User: The target is the Insertion element IS402-like domain-containing protein from Luteibacter, possibly just one domain of it, and the binder is an antibody Fv. These are the starting sequences, with residues numbered sequentially along each chain.
Target: MINDELWQQLAESLPGVPWGRKLHGKRDRAVFEVMAYLAVNGGHWFDVAPGGAGPSGLLCWRRYLAWREAGAWPELWRTLHAGLLAMGHGVAPRVPGHAVADMAPASFWASQRRSDAVAEAAG
Starting binder, heavy chain then light chain: VH: QVQLQQPGTDLVKPGASVKLSCKASGYTDTFNFFHWVKQRPGQGLEWIGNILSGFGEVNQNEKFKNKATLTVDKSSSTAYMHLSSLTSEDSAVYYCAIRLNGVDYWGQGTTLTVSS VL: DIVMTQSQKFMSTSVGDRVSVTCKASQNIGHLLAWYQQKPGQSPKALIYSASNRASGVPDRFTGSGSGTDFTLTISDVQSEDLTEYFCEQKYNGIPTFGGGTKLEIK

Backbone model:
Amino acid sequence: MINDELWQQLAESLPGVPWGRKLHGKRDRAVFEVMAYLAVNGGHWFDVAPGGAGPSGLLCWRRYLAWREAGAWPELWRTLHAGLLAMGHGVAPRVPGHAVADMAPASFWASQRRSDAVAEAAG
Amino acid sequence: QVQLQQPGTDLVKPGASVKLSCKASGYTDTFNFFHWVKQRPGQGLEWIGNILSGFGEVNQNEKFKNKATLTVDKSSSTAYMHLSSLTSEDSAVYYCAIRLNGVDYWGQGTTLTVSS
Amino acid sequence: DIVMTQSQKFMSTSVGDRVSVTCKASQNIGHLLAWYQQKPGQSPKALIYSASNRASGVPDRFTGSGSGTDFTLTISDVQSEDLTEYFCEQKYNGIPTFGGGTKLEIK
């Protein structure tokens, strides 16, 4: 789901890393693959176990927390979501405890309610 | 409401150790970083480090690696910072803080005085 | 370490004026800068996050601007309660650092 163009856009919005850690690269791109999967299909962060080709859900959740603490997450989410839409993917429903409930900001969910209300009134 | 409770003052002698506390209340137990910040008069603010509640992961300013040890007690929602080998340079106000839903919450700060 | 420089320690202004507090980073930090207000004897209060976004409850007279290395906090229509100290903070590399502060004083 994370093609070269989307990855380049995401990488432009990533913060620097703490001292003693490697700069951004293939690992962070793989983190976004997990995030994209969870955003589209739903599920909890911790449902993604180590041992596959990609990072664990725990690692991805810790990356999300760090990016959120730095103030980078709103732009990262907008970029990821726009990329998913351009590839024809919708975001999974908001379910408490699912990763997408963390990843998408309150403003995103508020706009979904307005869109739902307009569609319902029209229908 | 979210509140971070810190003791107001502590007076200690050089060479001693102290354990500062920061008790959080008024929010759902989520996995958030508790930050510690030092402020000396006329010196501005210095970030000491943070600790992730629930997992105990610590990120710390190298300047403080031999001075400060961060811990958290999840059952009491209390973060702790242990300061060792105190000198007059450690006299400061020490704040704890969390960032929740884009909003910063700060404790009132503990004024530590290291005096002979 | 990323050094945050506030070149003016003190600035004189009057109620009703427009004043700008500046902050310069020693390297490109994108938009990952916050502004804080601190009154004597109180903890810092967040004003601006991510360079230009007002924190909840912060009056419209506070605006943030800039990116990269040069950032500005602008206070329009200065009020008497605004005559206090302001700090910038970078959050770019997971090791936050603060500017030295700028105190606004009555002219």
What part of the target is in play, and how firm is the evidence?

Advisor: The site combines a loop, L14 to W19, with the helix residues just before it, E12 and S13, and a second helix whose exposed face includes L58, W61, R62, L65, A66, R68, E69 and A70, followed by G71 and A72. It is largely hydrophobic, with charges at R62, R68 and E69. Structures and outcomes here are both computed; no affinity has been measured, so "better" and "worse" are predictions. The starting binder, our first reference, has no reliably placed pose.

User: Round one changes two neighbours in CDR-H1: heavy-chain F31→I plus N32→R. Does this variant gain or lose predicted affinity compared with the reference?

Advisor: It is predicted to lose affinity, so the reference stays. The mutations swap an aromatic for a smaller aliphatic side chain and a neutral polar one for a positive charge. Neither version is placed reliably against the target, so the contacts can't say which change hurts.

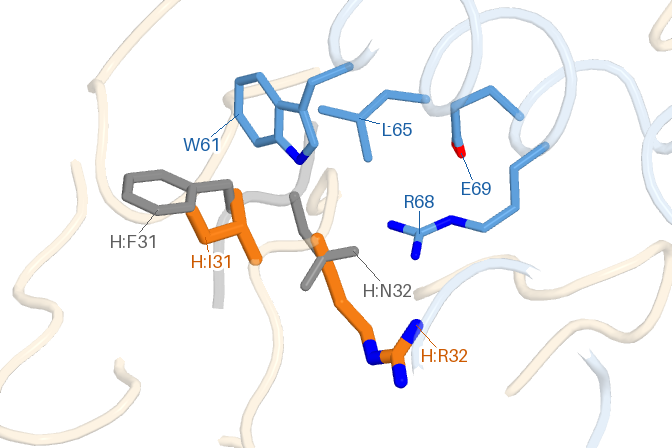
Heavy-chain F31→I plus N32→R, with the old side chains in gray, the new ones in orange and target residues W61, L65, R68 and E69 in blue. The close-ups each come from a single predicted structure, whose polar contacts are dashed; only those that persist from model to model count as bonds in the text.

User: Next, heavy-chain F33→M in CDR-H1 plus E57→T in CDR-H2. Does the pair tend to improve or spoil predicted binding?

Advisor: It tends to spoil it, according to the prediction, and the reference is unchanged. Methionine keeps F33 hydrophobic but not aromatic, while threonine removes the negative charge of E57. Either loss could matter, but with no dependable pose before or after, that stays a guess.

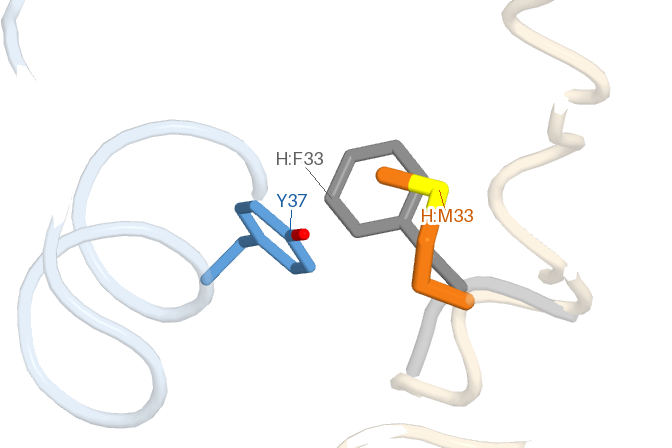
Heavy-chain F33→M, with the old binder laid onto the new pose and target residue Y37 drawn.

User: Now heavy-chain F55→W in CDR-H2 plus light-chain I95→V in CDR-L3. Should this be considered a downgrade from the reference?

Advisor: Yes, a predicted downgrade; the reference stands. One mutation enlarges an aromatic side chain, the other trims an aliphatic one. Both preserve the general character of the residue, so the result suggests that size matters in at least one place. The modelled contacts are too uncertain to show where.

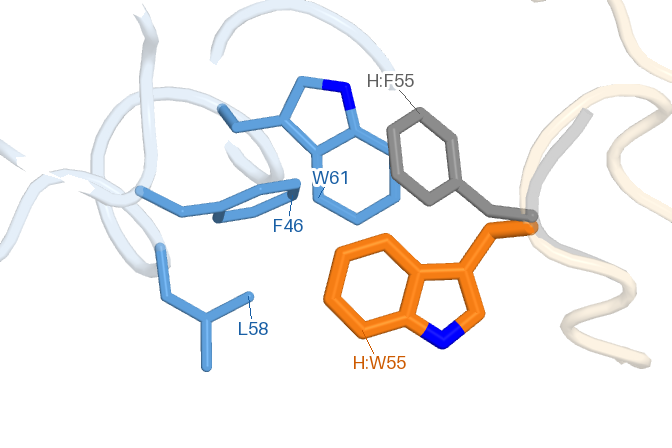
Heavy-chain F55→W, with the old binder laid onto the new pose and target residues F46, L58 and W61 drawn.

User: The next round puts glutamine in two places: heavy-chain L52→Q in CDR-H2 plus light-chain Y92→Q in CDR-L3. Does it gain or lose predicted affinity?

Advisor: It loses affinity in the prediction, and the reference carries on. Both mutations replace a largely hydrophobic side chain with a polar one, which would plausibly suit a greasy surface less well. No trustworthy contacts exist for either version to confirm that.

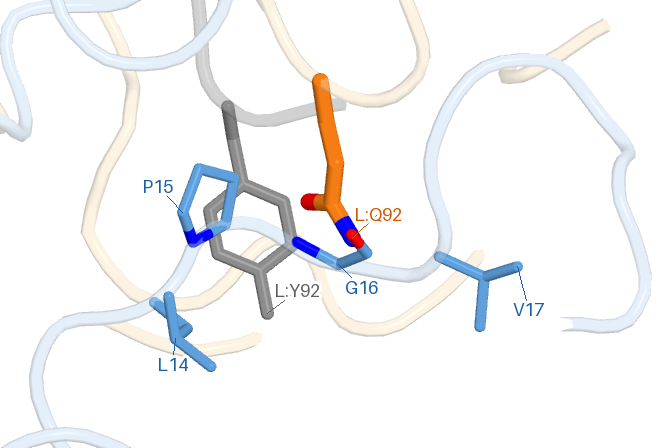
Light-chain Y92→Q, with target residues L14, P15, G16 and V17 drawn.

User: Staying in CDR-L3, take light-chain K91→V plus N93→I. Does this tend to improve or spoil predicted binding?

Advisor: It is expected to spoil it, so the reference holds. The pair removes a positive charge at 91 and a polar group at 93, making the loop more hydrophobic. That evidently isn't enough to help, though the unsettled pose leaves the cause open.

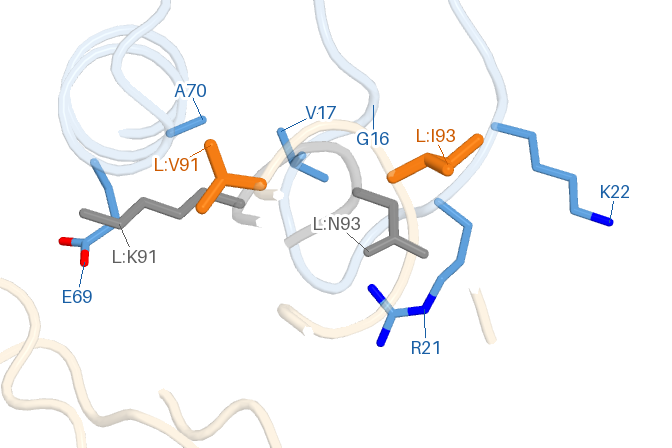
Light-chain K91→V plus N93→I, with target residues G16, V17, R21, K22, E69 and A70 drawn.

User: Two charge-preserving mutations come next: heavy-chain E57→D in CDR-H2 plus light-chain K91→R in CDR-L3. Is this a downgrade from the reference?

Advisor: No, a predicted upgrade, and it becomes the new reference. The model now has a dependable pose. In it, heavy-chain D57 forms a salt bridge with the target's R62, and light-chain R91 lies against A70. Opposite charges at D57 and R62 offer a plausible reason, but the two mutations arrive together, so neither can claim the gain alone.

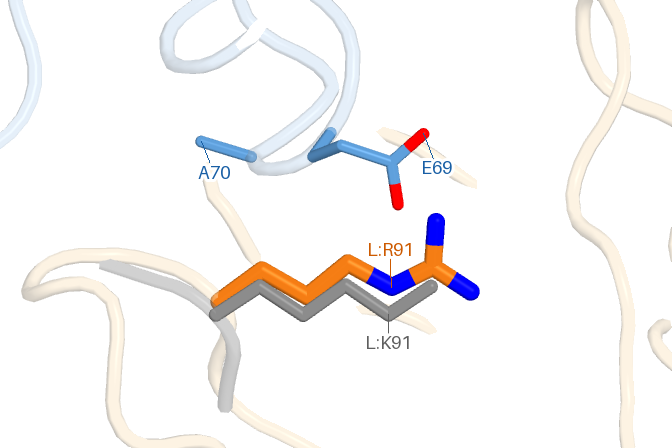
Light-chain K91→R, with target residues E69 and A70 drawn.

User: From that reference, try light-chain L32→V in CDR-L1 plus Y92→R in CDR-L3. Does the variant gain or lose predicted affinity?

Advisor: It loses a great deal of predicted affinity, and the reference remains. Before the change, L32 fills against the target's P15, A70 and A72, while Y92 covers P15 and G16 and shares a backbone-to-backbone hydrogen bond with G16. Afterwards neither residue has a reliable placement. A shorter aliphatic and a charged replacement for an aromatic probably both suit this hydrophobic patch poorly, but their shares can't be separated.

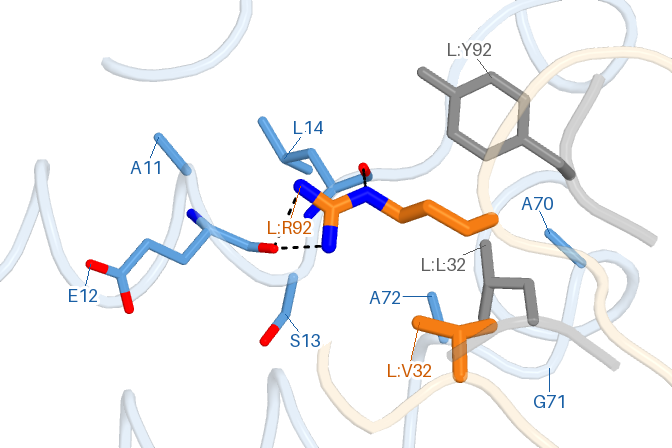
Light-chain L32→V plus Y92→R, with target residues A11, E12, S13, L14, A70, G71 and A72 drawn.

User: What about heavy-chain F33→Y in CDR-H1 plus light-chain G94→A in CDR-L3? Does it tend to improve or spoil predicted binding?

Advisor: It seems to do neither, so the reference is kept. Y33 retains the contacts F33 makes with the target's L65 and E69. A94 picks up P18 and W19, which G94 doesn't steadily touch, and heavy-chain R99 gains a hydrogen bond to the backbone of E69. Against that, light-chain L32 loses A70. The gains and the loss may offset each other.

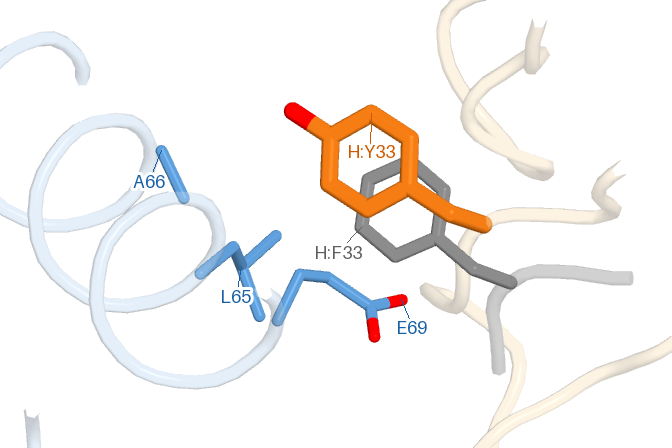
Heavy-chain F33→Y, with target residues L65, A66 and E69 drawn.

User: Now heavy-chain F55→M in CDR-H2 plus light-chain R91→F in CDR-L3. Downgrade from the reference?

Advisor: Yes, a predicted downgrade; the reference is unchanged. M55 still sits on the target's W61, as F55 does, and F91 reaches E69 as well as A70, where R91 meets only A70. Heavy-chain R99 also gains contact with E69, but light-chain S50 loses its hydrogen bond to the backbone of G71. The contacts don't settle the matter; losing an aromatic beside W61 or a positive charge at 91 are both possible causes.

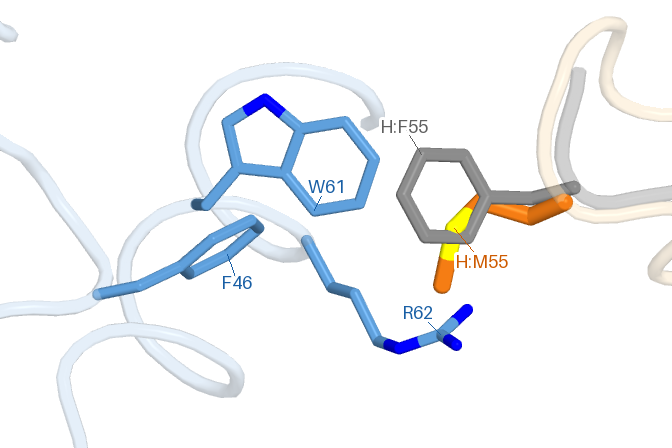
Heavy-chain F55→M, with target residues F46, W61 and R62 drawn.

User: Consider light-chain N53→R in CDR-L2 plus R91→M in CDR-L3. Does it gain or lose predicted affinity?

Advisor: It is modelled as losing affinity, and the reference stays. N53 has no steady contact to lose, whereas R91 rests on the target's A70. Neither new side chain is placed with confidence. Methionine is long but uncharged, so length alone may not be what position 91 needs, although the added arginine at 53 could also be at fault.

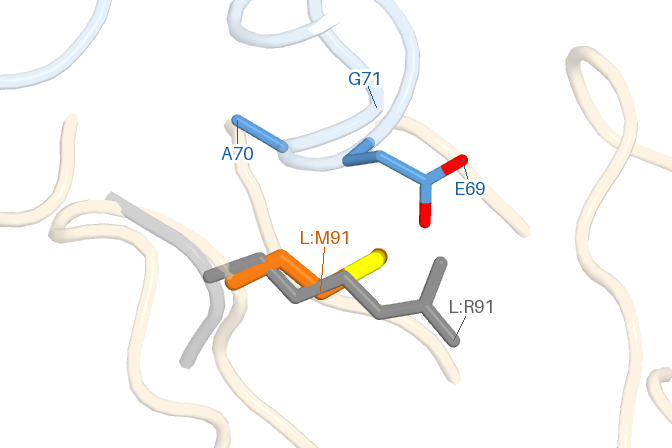
Light-chain R91→M, with target residues E69, A70 and G71 drawn.

User: Then light-chain R91→A plus G94→P, both in CDR-L3. Does this tend to improve or spoil predicted binding?

Advisor: It is predicted to spoil it badly, leaving the reference in place. Alanine is too short to replace R91's reach to the target's A70, and proline stiffens a loop where glycine is flexible. G94 itself has no steady contact with the target. Either mutation could be behind the loss of a dependable pose.

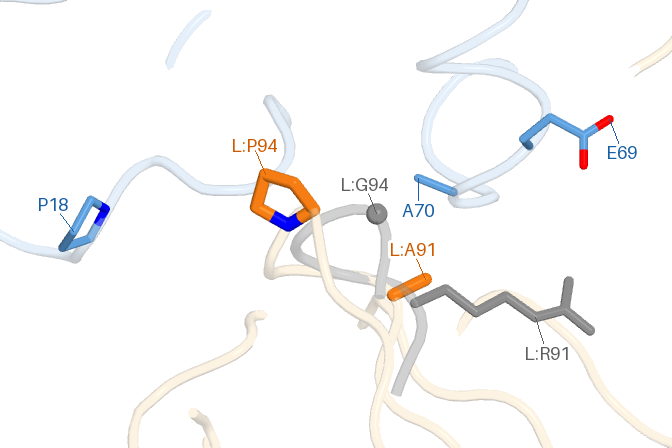
Light-chain R91→A plus G94→P, with target residues P18, E69 and A70 drawn.

User: Back to the heavy chain: F33→K in CDR-H1 plus D57→W in CDR-H2. Is this a downgrade from the reference?

Advisor: Yes, and a large one by prediction, so the reference is retained. F33 packs against the target's L65 and E69, and D57 holds the salt bridge with R62. Tryptophan can't supply the negative charge for that bridge, and lysine gives up an aromatic surface. The variant has no trustworthy pose, so the damage can't be divided between them.

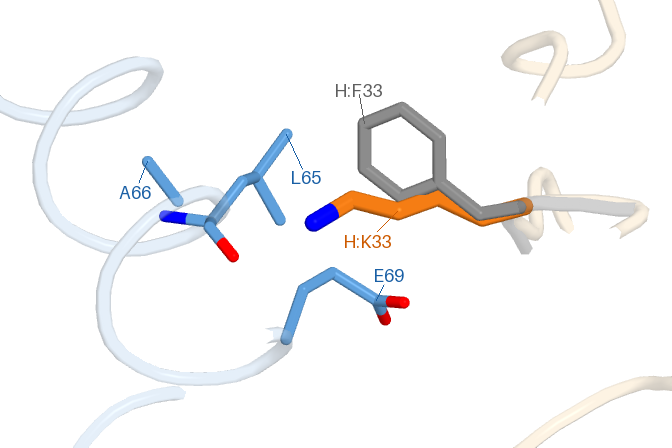
Heavy-chain F33→K, laid onto the earlier design's pose, with target residues L65, A66 and E69 drawn.

User: The next pair is heavy-chain F33→Y in CDR-H1 plus light-chain G30→N in CDR-L1. Does it gain or lose predicted affinity?

Advisor: It gains affinity in the prediction and becomes the new reference. Y33 keeps E69 but loses L65. N30, where glycine makes no steady contact, forms side-chain hydrogen bonds to the backbone of the target's E12 and L14. Since F33→Y came out level when paired with G94→A, N30 is the likelier contributor, though it isn't tested alone.

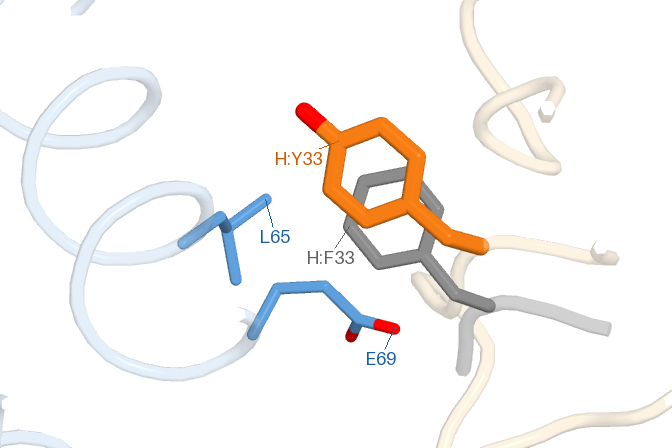
Heavy-chain F33→Y, with target residues L65 and E69 drawn.

User: From there, heavy-chain F31→G in CDR-H1 plus G54→I in CDR-H2. Does this tend to improve or spoil predicted binding?

Advisor: It tends to improve it, by prediction, and is carried forward as the reference. F31 packs on the target's W61 and makes a backbone hydrogen bond to R68; G31 keeps the bond but not the packing. I54 takes over at W61 and adds L65, where G54 has no steady contact. Y33 also gains A66, while F55 trades L58 for R62. The new hydrophobic side chain at 54 plausibly helps, but the mutations aren't separated.

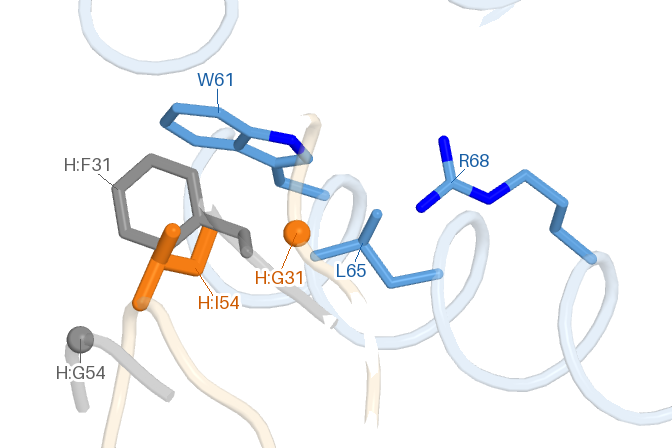
Heavy-chain F31→G plus G54→I, with target residues W61, L65 and R68 drawn.

User: Now heavy-chain Y33→F, restoring the original residue in CDR-H1, plus light-chain P96→N in CDR-L3. Should it be considered a downgrade?

Advisor: No, a predicted upgrade, and the new reference. Y33 touches the target's A66 and E69; F33 touches both and adds L65. Position 96 has no steady target contact in either form. The contacts therefore point towards F33, but an indirect effect of N96 can't be excluded.

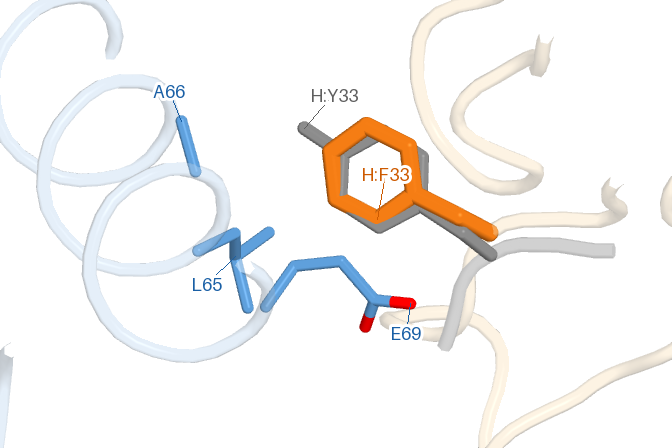
Heavy-chain Y33→F, with target residues L65, A66 and E69 drawn.

User: Suppose heavy-chain F33→Y is made again, this time with light-chain N93→S in CDR-L3. Does the variant gain or lose predicted affinity?

Advisor: Neither; predicted affinity is conserved, and the reference stays. Y33 now makes the same contacts as F33, with the target's L65, A66 and E69. N93 packs on G16, while S93 only grazes G16, V17 and P18. Light-chain N30 gains a hydrogen bond to the backbone of E12, which may compensate. This also weakens the case for crediting F33 with the previous gain.

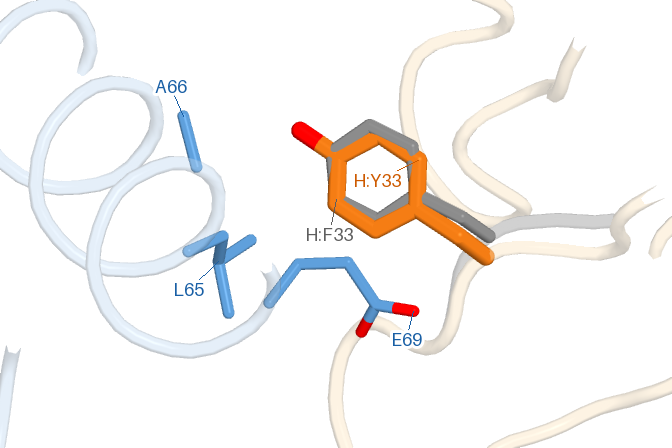
Heavy-chain F33→Y, with target residues L65, A66 and E69 drawn.

User: And light-chain N30→T in CDR-L1 plus Y92→L in CDR-L3? Does it tend to improve or spoil predicted binding?

Advisor: It is predicted to spoil it, so the reference stands. N30 has only a light touch on the target's E12, S13 and L14, and T30 has no steady contact. L92 keeps P15 but loses G16, including the backbone hydrogen bond, and N93 lets go of G16 too. Light-chain S50 gains a hydrogen bond to the backbone of G71, which evidently doesn't make up for this. Losing the aromatic at 92 is a plausible cause, with T30 a possible accomplice.

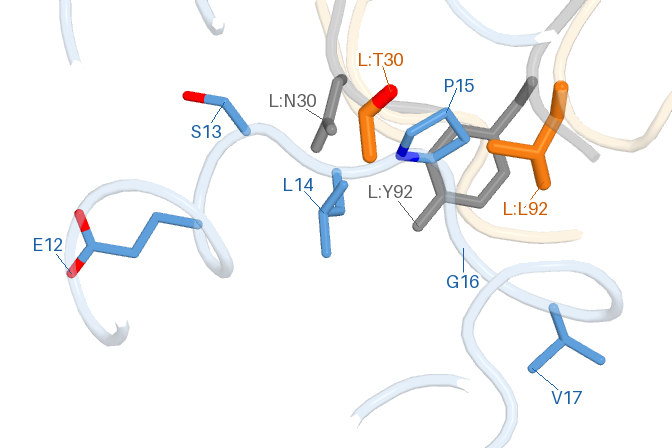
Light-chain N30→T plus Y92→L, with target residues E12, S13, L14, P15, G16 and V17 drawn.

User: Which design is the overall best, and how does it differ from the start?

Advisor: The best is the variant that restored F33 and introduced N96, predicted to be far better than the start. It carries heavy-chain F31→G, G54→I and E57→D, and light-chain G30→N, K91→R and P96→N.
Final binder, heavy chain then light chain: VH: QVQLQQPGTDLVKPGASVKLSCKASGYTDTGNFFHWVKQRPGQGLEWIGNILSIFGDVNQNEKFKNKATLTVDKSSSTAYMHLSSLTSEDSAVYYCAIRLNGVDYWGQGTTLTVSS VL: DIVMTQSQKFMSTSVGDRVSVTCKASQNINHLLAWYQQKPGQSPKALIYSASNRASGVPDRFTGSGSGTDFTLTISDVQSEDLTEYFCEQRYNGINTFGGGTKLEIK

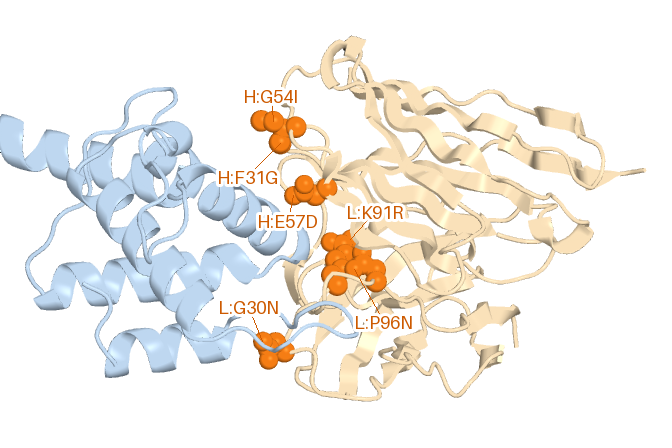
The whole final complex, with the target in pale blue, the binder in pale orange and the side chains that differ from the start as orange spheres.

User: What does this target want from a binder, then?

Advisor: On the heavy chain, the predictions favor a hydrophobic cluster against the target's second helix: F33 on L65, A66 and E69, L52 on L65, and I54 and F55 on W61. Position 33 accepts phenylalanine or tyrosine, while the variants with methionine or lysine fare worse. At 55, phenylalanine is favored over the tryptophan and methionine variants. Position 57 wants a negative charge facing R62, and aspartate is the best supported; threonine and tryptophan accompany losses. H35 and R99 both engage E69, but neither is tested by mutation.

On the light chain, L32 and Y92 cover the patch around P15. Y92 looks best left aromatic, since the glutamine, arginine and leucine variants all do worse. Arginine is favored at 91, where the valine, phenylalanine, methionine and alanine variants lose ground. Asparagine at 30 looks useful, and 93 tolerates asparagine or serine. The variant with proline at 94 does very badly, though R91 is lost in the same round.

Every round changes two residues, so these are preferences rather than isolated effects. The predictions favor keeping the hydrophobic cluster, the negative charge at heavy-chain 57 and the arginine at light-chain 91, and avoiding charged or polar replacements where side chains meet the greasy surface.